Reshaping a minibinder against a TfoX/Sxy protein

The surface this binder covers, on a TfoX/Sxy family protein from Bradyrhizobium, is built mostly from strands and loops. Aliphatic and aromatic side chains form a greasy patch, with arginines and lysines around it. The binder, a helical protein of 80 residues, lays its fourth helix across that patch.

Target sequence: MDREFLIDLFADFGPVTIRKMFSGYGISADGVNFALSLRAGLFFRADETTIPDFEAEGSKPFQYSTRAKTVVVNSYWELPARLFDDSQELAQWARAALTAAQRAKVKTRPKAKKAAAKKPLAKKRPAKKTARKAGRRSS

Starting binder: GEEEAEYTIGLFLEVIKAIKNKDGDAIRRTFAILKKYLKGYQSKEEQKYFLRLVDEEDFDKAETIMHVGVDRYLIYLKEQ

A model of the two together, with the target as the first chain:
């Protein structure tokens, strides 16, 4: 699938950014990669919330076989083939994939919360009296 | 040959293992070895991007790139 085909495929979802990944493409929205276009097919980011939808359609995760073993990449599942002909439903699946990718990004975020912790609790708490133990001291 | 191909696949998988362990030093060491066997399948721009993801600790995307890399390499081997 080439770049123009992918842009048209996601027309009802909205604008996407396409980046070359080896001989495939990474497909992103809002700075988050949510789909892969590979020789084997088009794969959407999935997680425990969305995998059942792929399973119900008979889809499989992205996988490859080496001489020693088969490697299953459970975070990406193949888009059901019927959705290539239903751009409105494809857009719904794409939004779910973006949401799954956003959840994964939050989970894998390093403790960059420390940089965001420039809002330390100690400075401007609306301390509803409340110190920890005692919301009792009314002020 | 087939032996070099299996060794190269093994290096990809070792990089993936190091990514799963979030071991930046192991990732960089193993990837430096892997690069010698990629022979232009991965551009210098792709290599820099991967290493930037490792520096930024975007391990999810770094792992995905390596899995895509194995898949592409396996396709290349079949086309020989």
């Amino acid at each position: 699938m080439d770049r123009e085909f992918l842009i048209d495929l996601f027309a009802d979802f909205g604008p996407v950014t396409i980046r070359k990944m080896f001989s495939g493409y990474g497909i992103s929205a809002d700075g988050v990669n949510f789909a892969l276009s590979l020789r084997a097919g088009l794969f959407f980011r999935a997680d425990e919330t969305t995998i059942p939808d792929f399973e119900a359609e008979g889809s499989k995760p992205f996988q490859y076989s080496t001489r020693a073993k088969t490697v299953v990449v459970n975070s990406y599942w193949e888009l059901p083939a019927r959705l290539f002909d239903d751009s409105q439903e494809l857009a719904q699946w794409a939004r779910a994939a973006l949401t799954a990718a956003q959840r994964a990004k939050v989970k894998t975020r390093p403790k960059a919360k420390k940089a965001a912790a420039k809002k330390p609790l100690a400075k401007k708490r609306p301390a509803k009296k409340t110190a920890r133990k005692a919301g009792r001291r009314s002020s | 040959g087939e032996e070099e191909a299996e060794y190269t696949i093994g290096l990809f998988l070792e990089v993936i293992k190091a990514i799963k362990n979030k071991d930046g030093d192991a990732i960089r060491r193993t990837f430096a070895i892997l690069k010698k066997y990629l022979k232009g399948y991965q551009s210098k721009e792709e290599q820099k991007y991967f290493l930037r993801l490792v520096d930024e600790e975007d391990f999810d995307k770094a792992e995905t790139i390596m899995h895509v890399g194995v898949d592409r390499y396996l396709i290349y081997l079949k086309e020989q």

Every structure and binding effect here is computed rather than measured. Each variant is made from, and compared with, the best design so far, which I call the incumbent.

The first variant combines L13R, E46H and Y49R. Binder Leu13 grazes target Tyr64, Thr66 and Lys69, while its Glu46 hydrogen-bonds to the backbone of target Phe22 and its Tyr49 rests on target Arg19. The way I see it, the trio is a large predicted loss for binding. The binder shifts, the hydrogen bond disappears, and the new Arg13 sits near target Lys69. The lost bond and charge repulsion may both contribute.

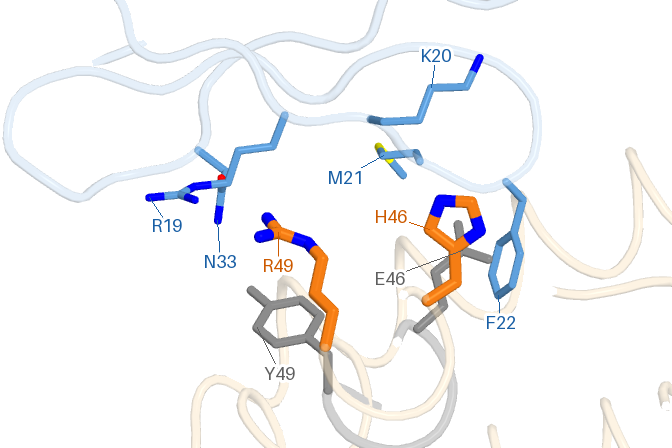
E46H and Y49R near target Arg19, Lys20 and Phe22, with old side chains gray, new ones orange and target residues blue. Only one of the repeated predictions is pictured each time, with dashes for its possible hydrogen bonds; only those that persist from model to model count as bonds in the text.

Next, L13I alters the same leucine, and V70Y replaces a fourth-helix valine lying against target Tyr64. With this pair, the binder's predicted hold loosens sharply. No reliable bound arrangement emerges, so contacts cannot explain why.

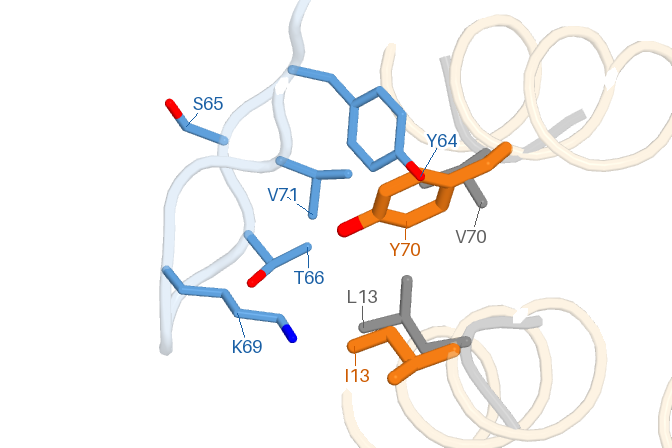
V70Y and L13I, overlaid on the incumbent's pose, near target Tyr64, Thr66 and Lys69.

E57D shortens a loop residue touching target Pro110, and D60E lengthens a fourth-helix residue that salt-bridges to target Arg45 and touches Thr108. If the binder takes on both, its engagement will likely be badly impaired. Its placement becomes uncertain. Both charges are kept, so side-chain length may matter here.

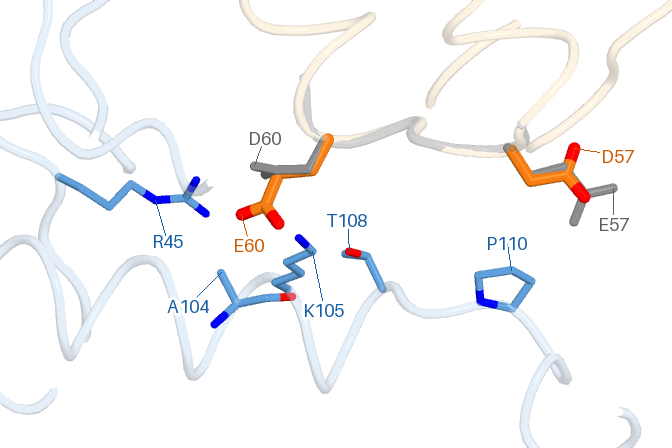
E57D and D60E, overlaid on the incumbent's pose, near target Arg45, Thr108 and Pro110.

E6Q, E57L and E79A replace glutamates that meet target Arg67, Pro110 and Arg39, respectively. I read the set as a heavy loss for predicted binding. The model cannot place the binder reliably, perhaps because shedding acids suits this basic surface poorly.

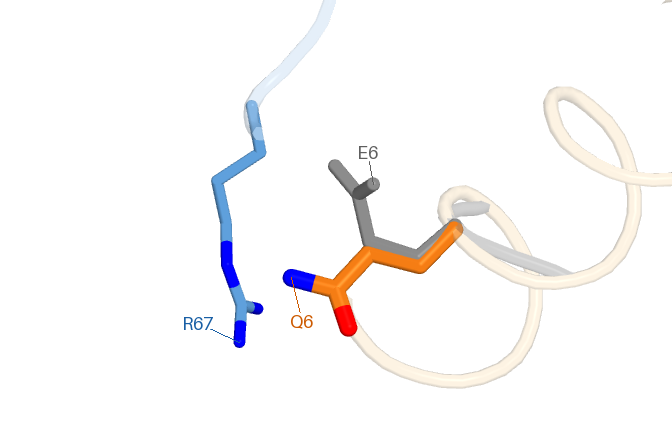
E6Q, overlaid on the incumbent's pose, beside target Arg67.

E46I, V68L and G69W come together. Binder Glu46 and Gly69 sit by target Phe22, and binder Val68 nestles among target Met21, Leu36 and Leu38. With these substitutions, the modelled hold loosens greatly. There is no dependable structure, though crowding and the missing hydrogen bond are plausible causes.

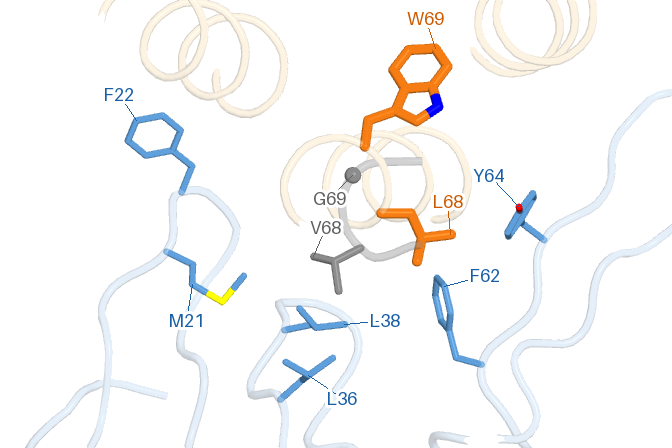
V68L and G69W near target Met21, Phe22, Leu36 and Leu38.

Q42L changes a loop residue touching target Phe22, while D60Q neutralizes the partner of target Arg45. If the binder adopts them, engagement will likely be severely impaired. No clear binding mode remains. I suspect the salt bridge, but neither substitution is tested alone.

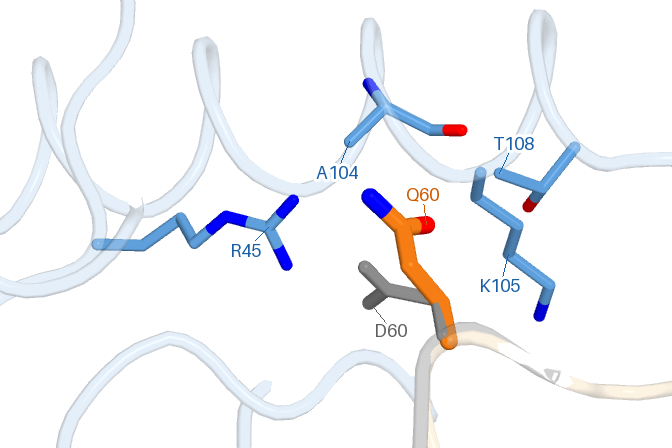
D60Q, overlaid on the incumbent's pose, near target Arg45 and Thr108.

E46R reverses the charge facing the backbone of target Phe22, and M66I changes a methionine that brushes the same residue. To my eye, this is a large predicted loss. The complex is too uncertain to read, although arginine's side chain could not accept a hydrogen bond as glutamate's can.

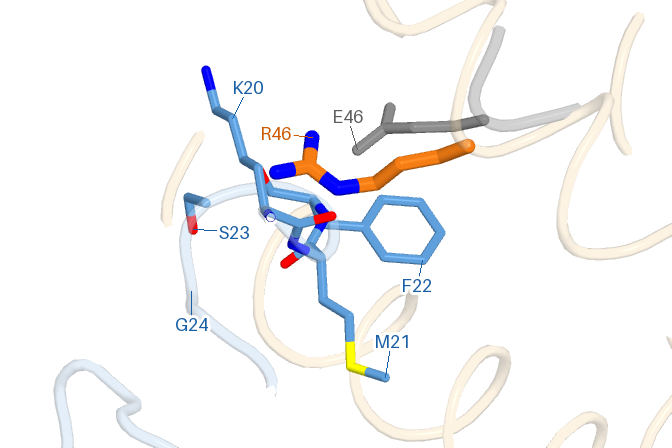
E46R, overlaid on the incumbent's pose, near target Lys20 and Phe22.

L13E and R72Y change the leucine near target Lys69 and a fourth-helix arginine lying against target Phe22 and Ser23. With them, the predicted hold tightens greatly, and this variant becomes the incumbent. Tyr72 keeps those contacts, adds target Gly24, Leu38 and Arg39, and hydrogen-bonds to the Arg39 backbone. Binder Glu13 only skims the surface, and binder Glu57 leaves target Pro110. The ring probably fills this site better, while both substitutions make the charge more complementary.

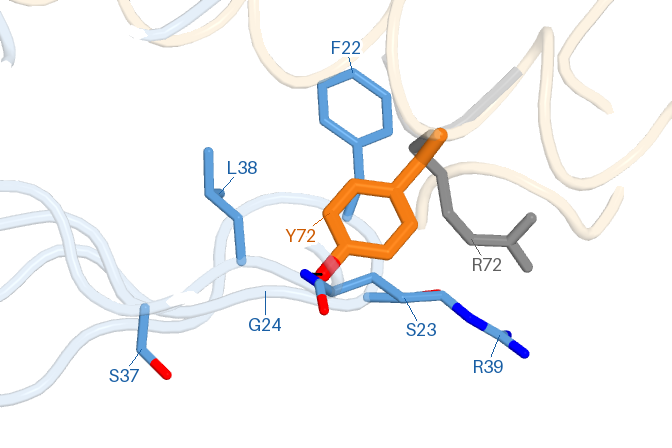
R72Y among target Phe22, Ser23, Gly24, Leu38 and Arg39.

E6L replaces a first-helix glutamate now salt-bridged to target Arg67, and V70E replaces the valine on target Tyr64. Should the binder take on both, engagement will likely be greatly impaired. No trustworthy placement results. Pressing a charge against an aromatic ring may be costly.

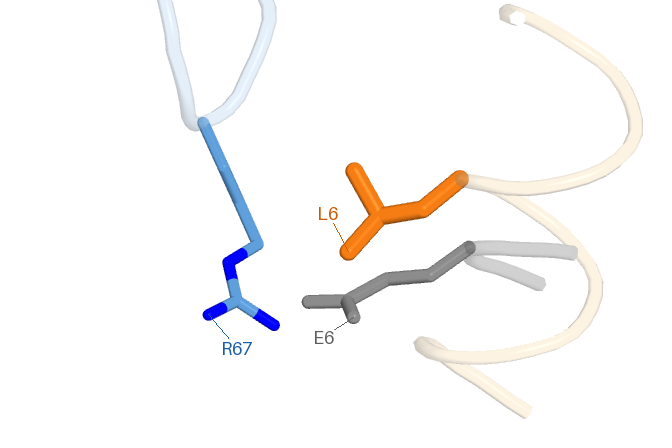
E6L beside target Arg67.

E46V, I65A and I75R change residues that touch, in turn, target Lys20 and Phe22, Met21 and Phe22, and Arg39. As I see it, they are a major predicted loss. Val46 touches target Phe22 without the hydrogen bond, Ala65 retains only target Met21, and Arg75 presses against the like-charged target Arg39. Binder Tyr72 also loses contacts, so the damage is probably shared.

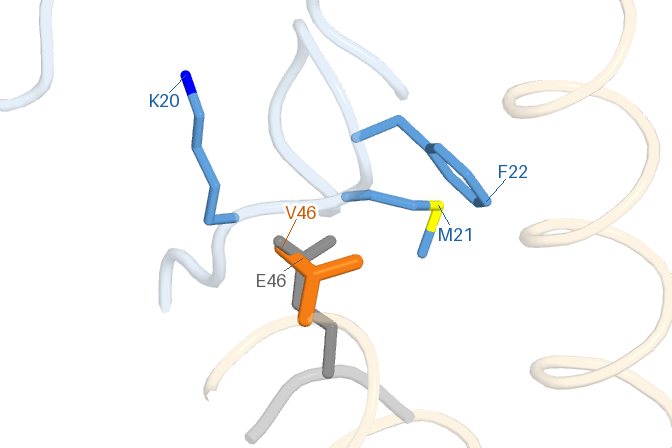
E46V near target Lys20, Met21 and Phe22.

E6D shortens the partner of target Arg67, and D71Y replaces a fourth-helix aspartate against target Phe62 and Tyr64. With this pair, the computed hold tightens, and both are carried forward. Asp6 keeps the salt bridge. Tyr71 retains both aromatic neighbors, reaches target Arg39 and Ala40, and hydrogen-bonds to the Ala40 backbone, while binder Leu74 gains target Thr66. A ring plausibly suits these surroundings better than a small acid.

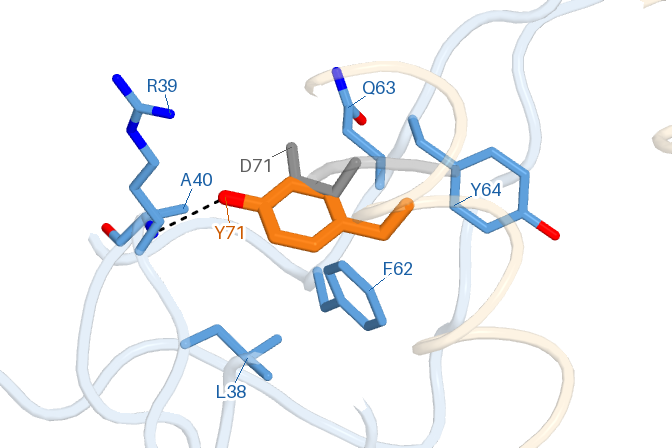
D71Y among target Arg39, Ala40, Phe62 and Tyr64.

R52L removes a third-helix charge near target Arg19, and V70F enlarges the valine on target Tyr64. If the binder takes these on, engagement will likely be preserved, so the incumbent stays. Leu52 makes no lasting contact, and Phe70 adds target Thr66. Gains and losses elsewhere may cancel out. The tolerated ring suggests that bulk alone does not explain the earlier V70Y variant.

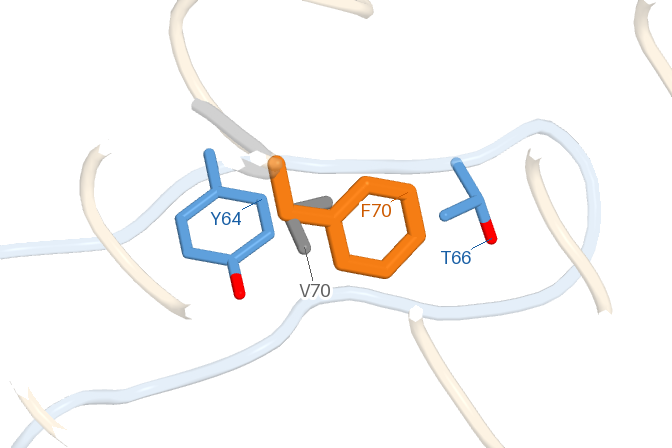
V70F beside target Tyr64 and Thr66.

R28W changes a second-helix residue with no regular target partner, and E79D shortens the acid paired with target Arg39. I see a predicted non-event for binding, and neither is kept. Trp28 merely brushes target Arg132, and Asp79 maintains the salt bridge, which may be why little changes.

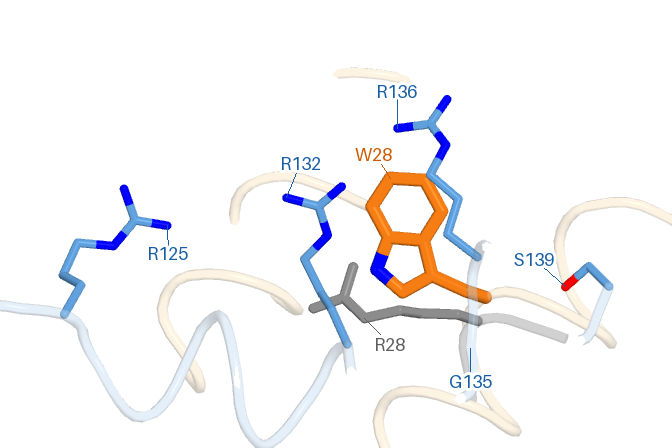
R28W with target Arg125, Arg132 and Arg136.

D6R and Y49R replace the residues that meet target Arg67 and Arg19. With both, the predicted hold is essentially unchanged, and the incumbent stands. Each new arginine faces a like charge and a salt bridge is lost, so the contacts do not explain this tolerance. It does hint that Y49R was not the first variant's main problem.

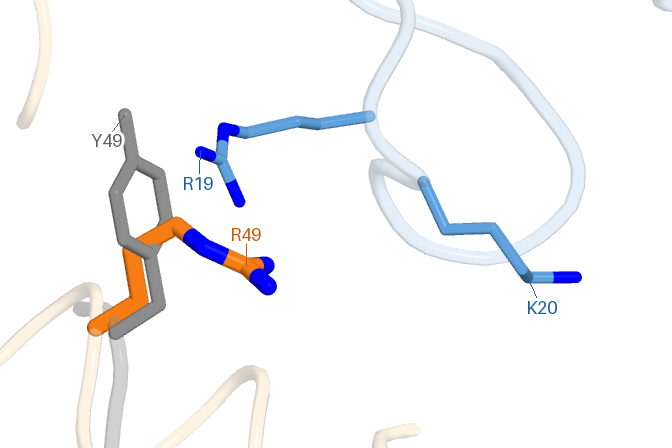
Y49R near target Arg19 and Lys20.

E2I removes another first-helix salt bridge to target Arg67, while D55E changes a third-helix residue with no stable contact. If the binder adopts them, engagement will likely stay about the same, and neither is retained. Ile2 leans on target Arg67, perhaps compensating for the bridge, and Glu55 remains unengaged.

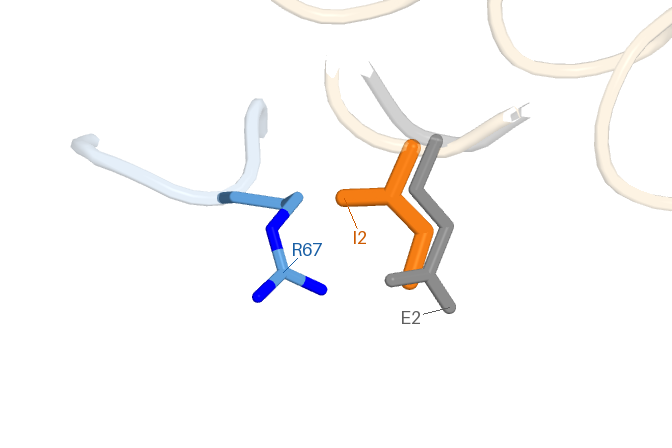
E2I beside target Arg67.

F31Y, Y41L and K61Q change a second-helix residue off the interface, a loop residue on target Phe22, and a fourth-helix lysine on target Asn33. The way I see it, this is a predicted gain, and the variant becomes the incumbent. Leu41 and Gln61 keep the same partners, and Tyr31 still has none. Binder Asp58 gains a salt bridge to target Lys105, while binder Phe12 leaves target Phe22. Removing a positive charge may help, but no single substitution can take the credit.

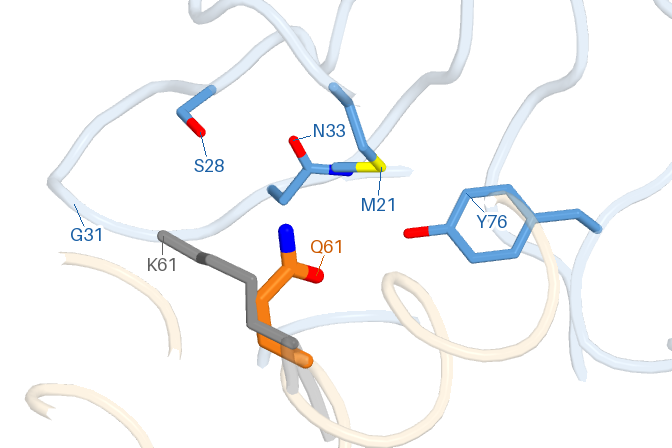
K61Q near target Met21, Asn33 and Tyr76.

The best design overall carries E6D, L13E, F31Y, Y41L, K61Q, D71Y and R72Y. Its interface is modelled with confidence, and it is predicted to bind far better than the start.

Its sequence: GEEEADYTIGLFEEVIKAIKNKDGDAIRRTYAILKKYLKGLQSKEEQKYFLRLVDEEDFDQAETIMHVGVYYYLIYLKEQ

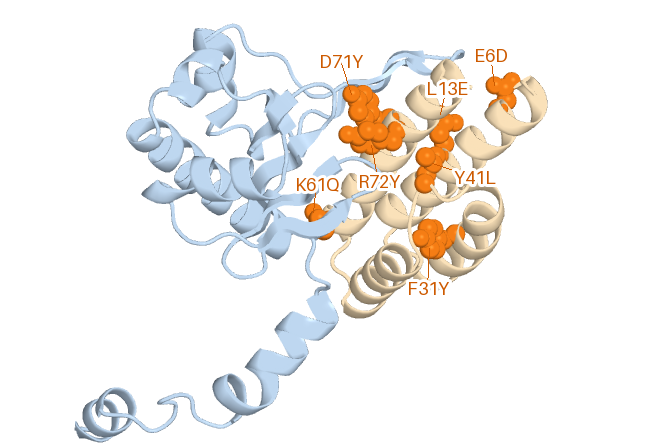
The whole final complex, with the target pale blue, the binder pale orange and the substituted side chains as orange spheres.

The predictions favor a binder whose fourth helix carries the interface. Its Thr64, Ile65 and Val68 cover target Met21, Leu36 and Leu38 with compact side chains, while its His67, Leu74 and a nonpolar residue at 70 meet target Tyr64. Tyrosines at binder positions 71 and 72 combine broad packing with hydrogen bonds to the target backbone, though each arrives alongside another substitution.

Around that core, the predictions favor binder Glu46 at the backbone of target Phe22, binder Asp60 at target Arg45, and either acid at position 79 facing target Arg39. Binder positions 2, 6, 49 and 52 appear more forgiving. The changes to avoid, all judged from combined substitutions, are replacing the binder's Glu46 or Asp60, shrinking its Ile65, crowding its positions 68 and 69, putting an acid at 70, and placing arginine at 13 or 75.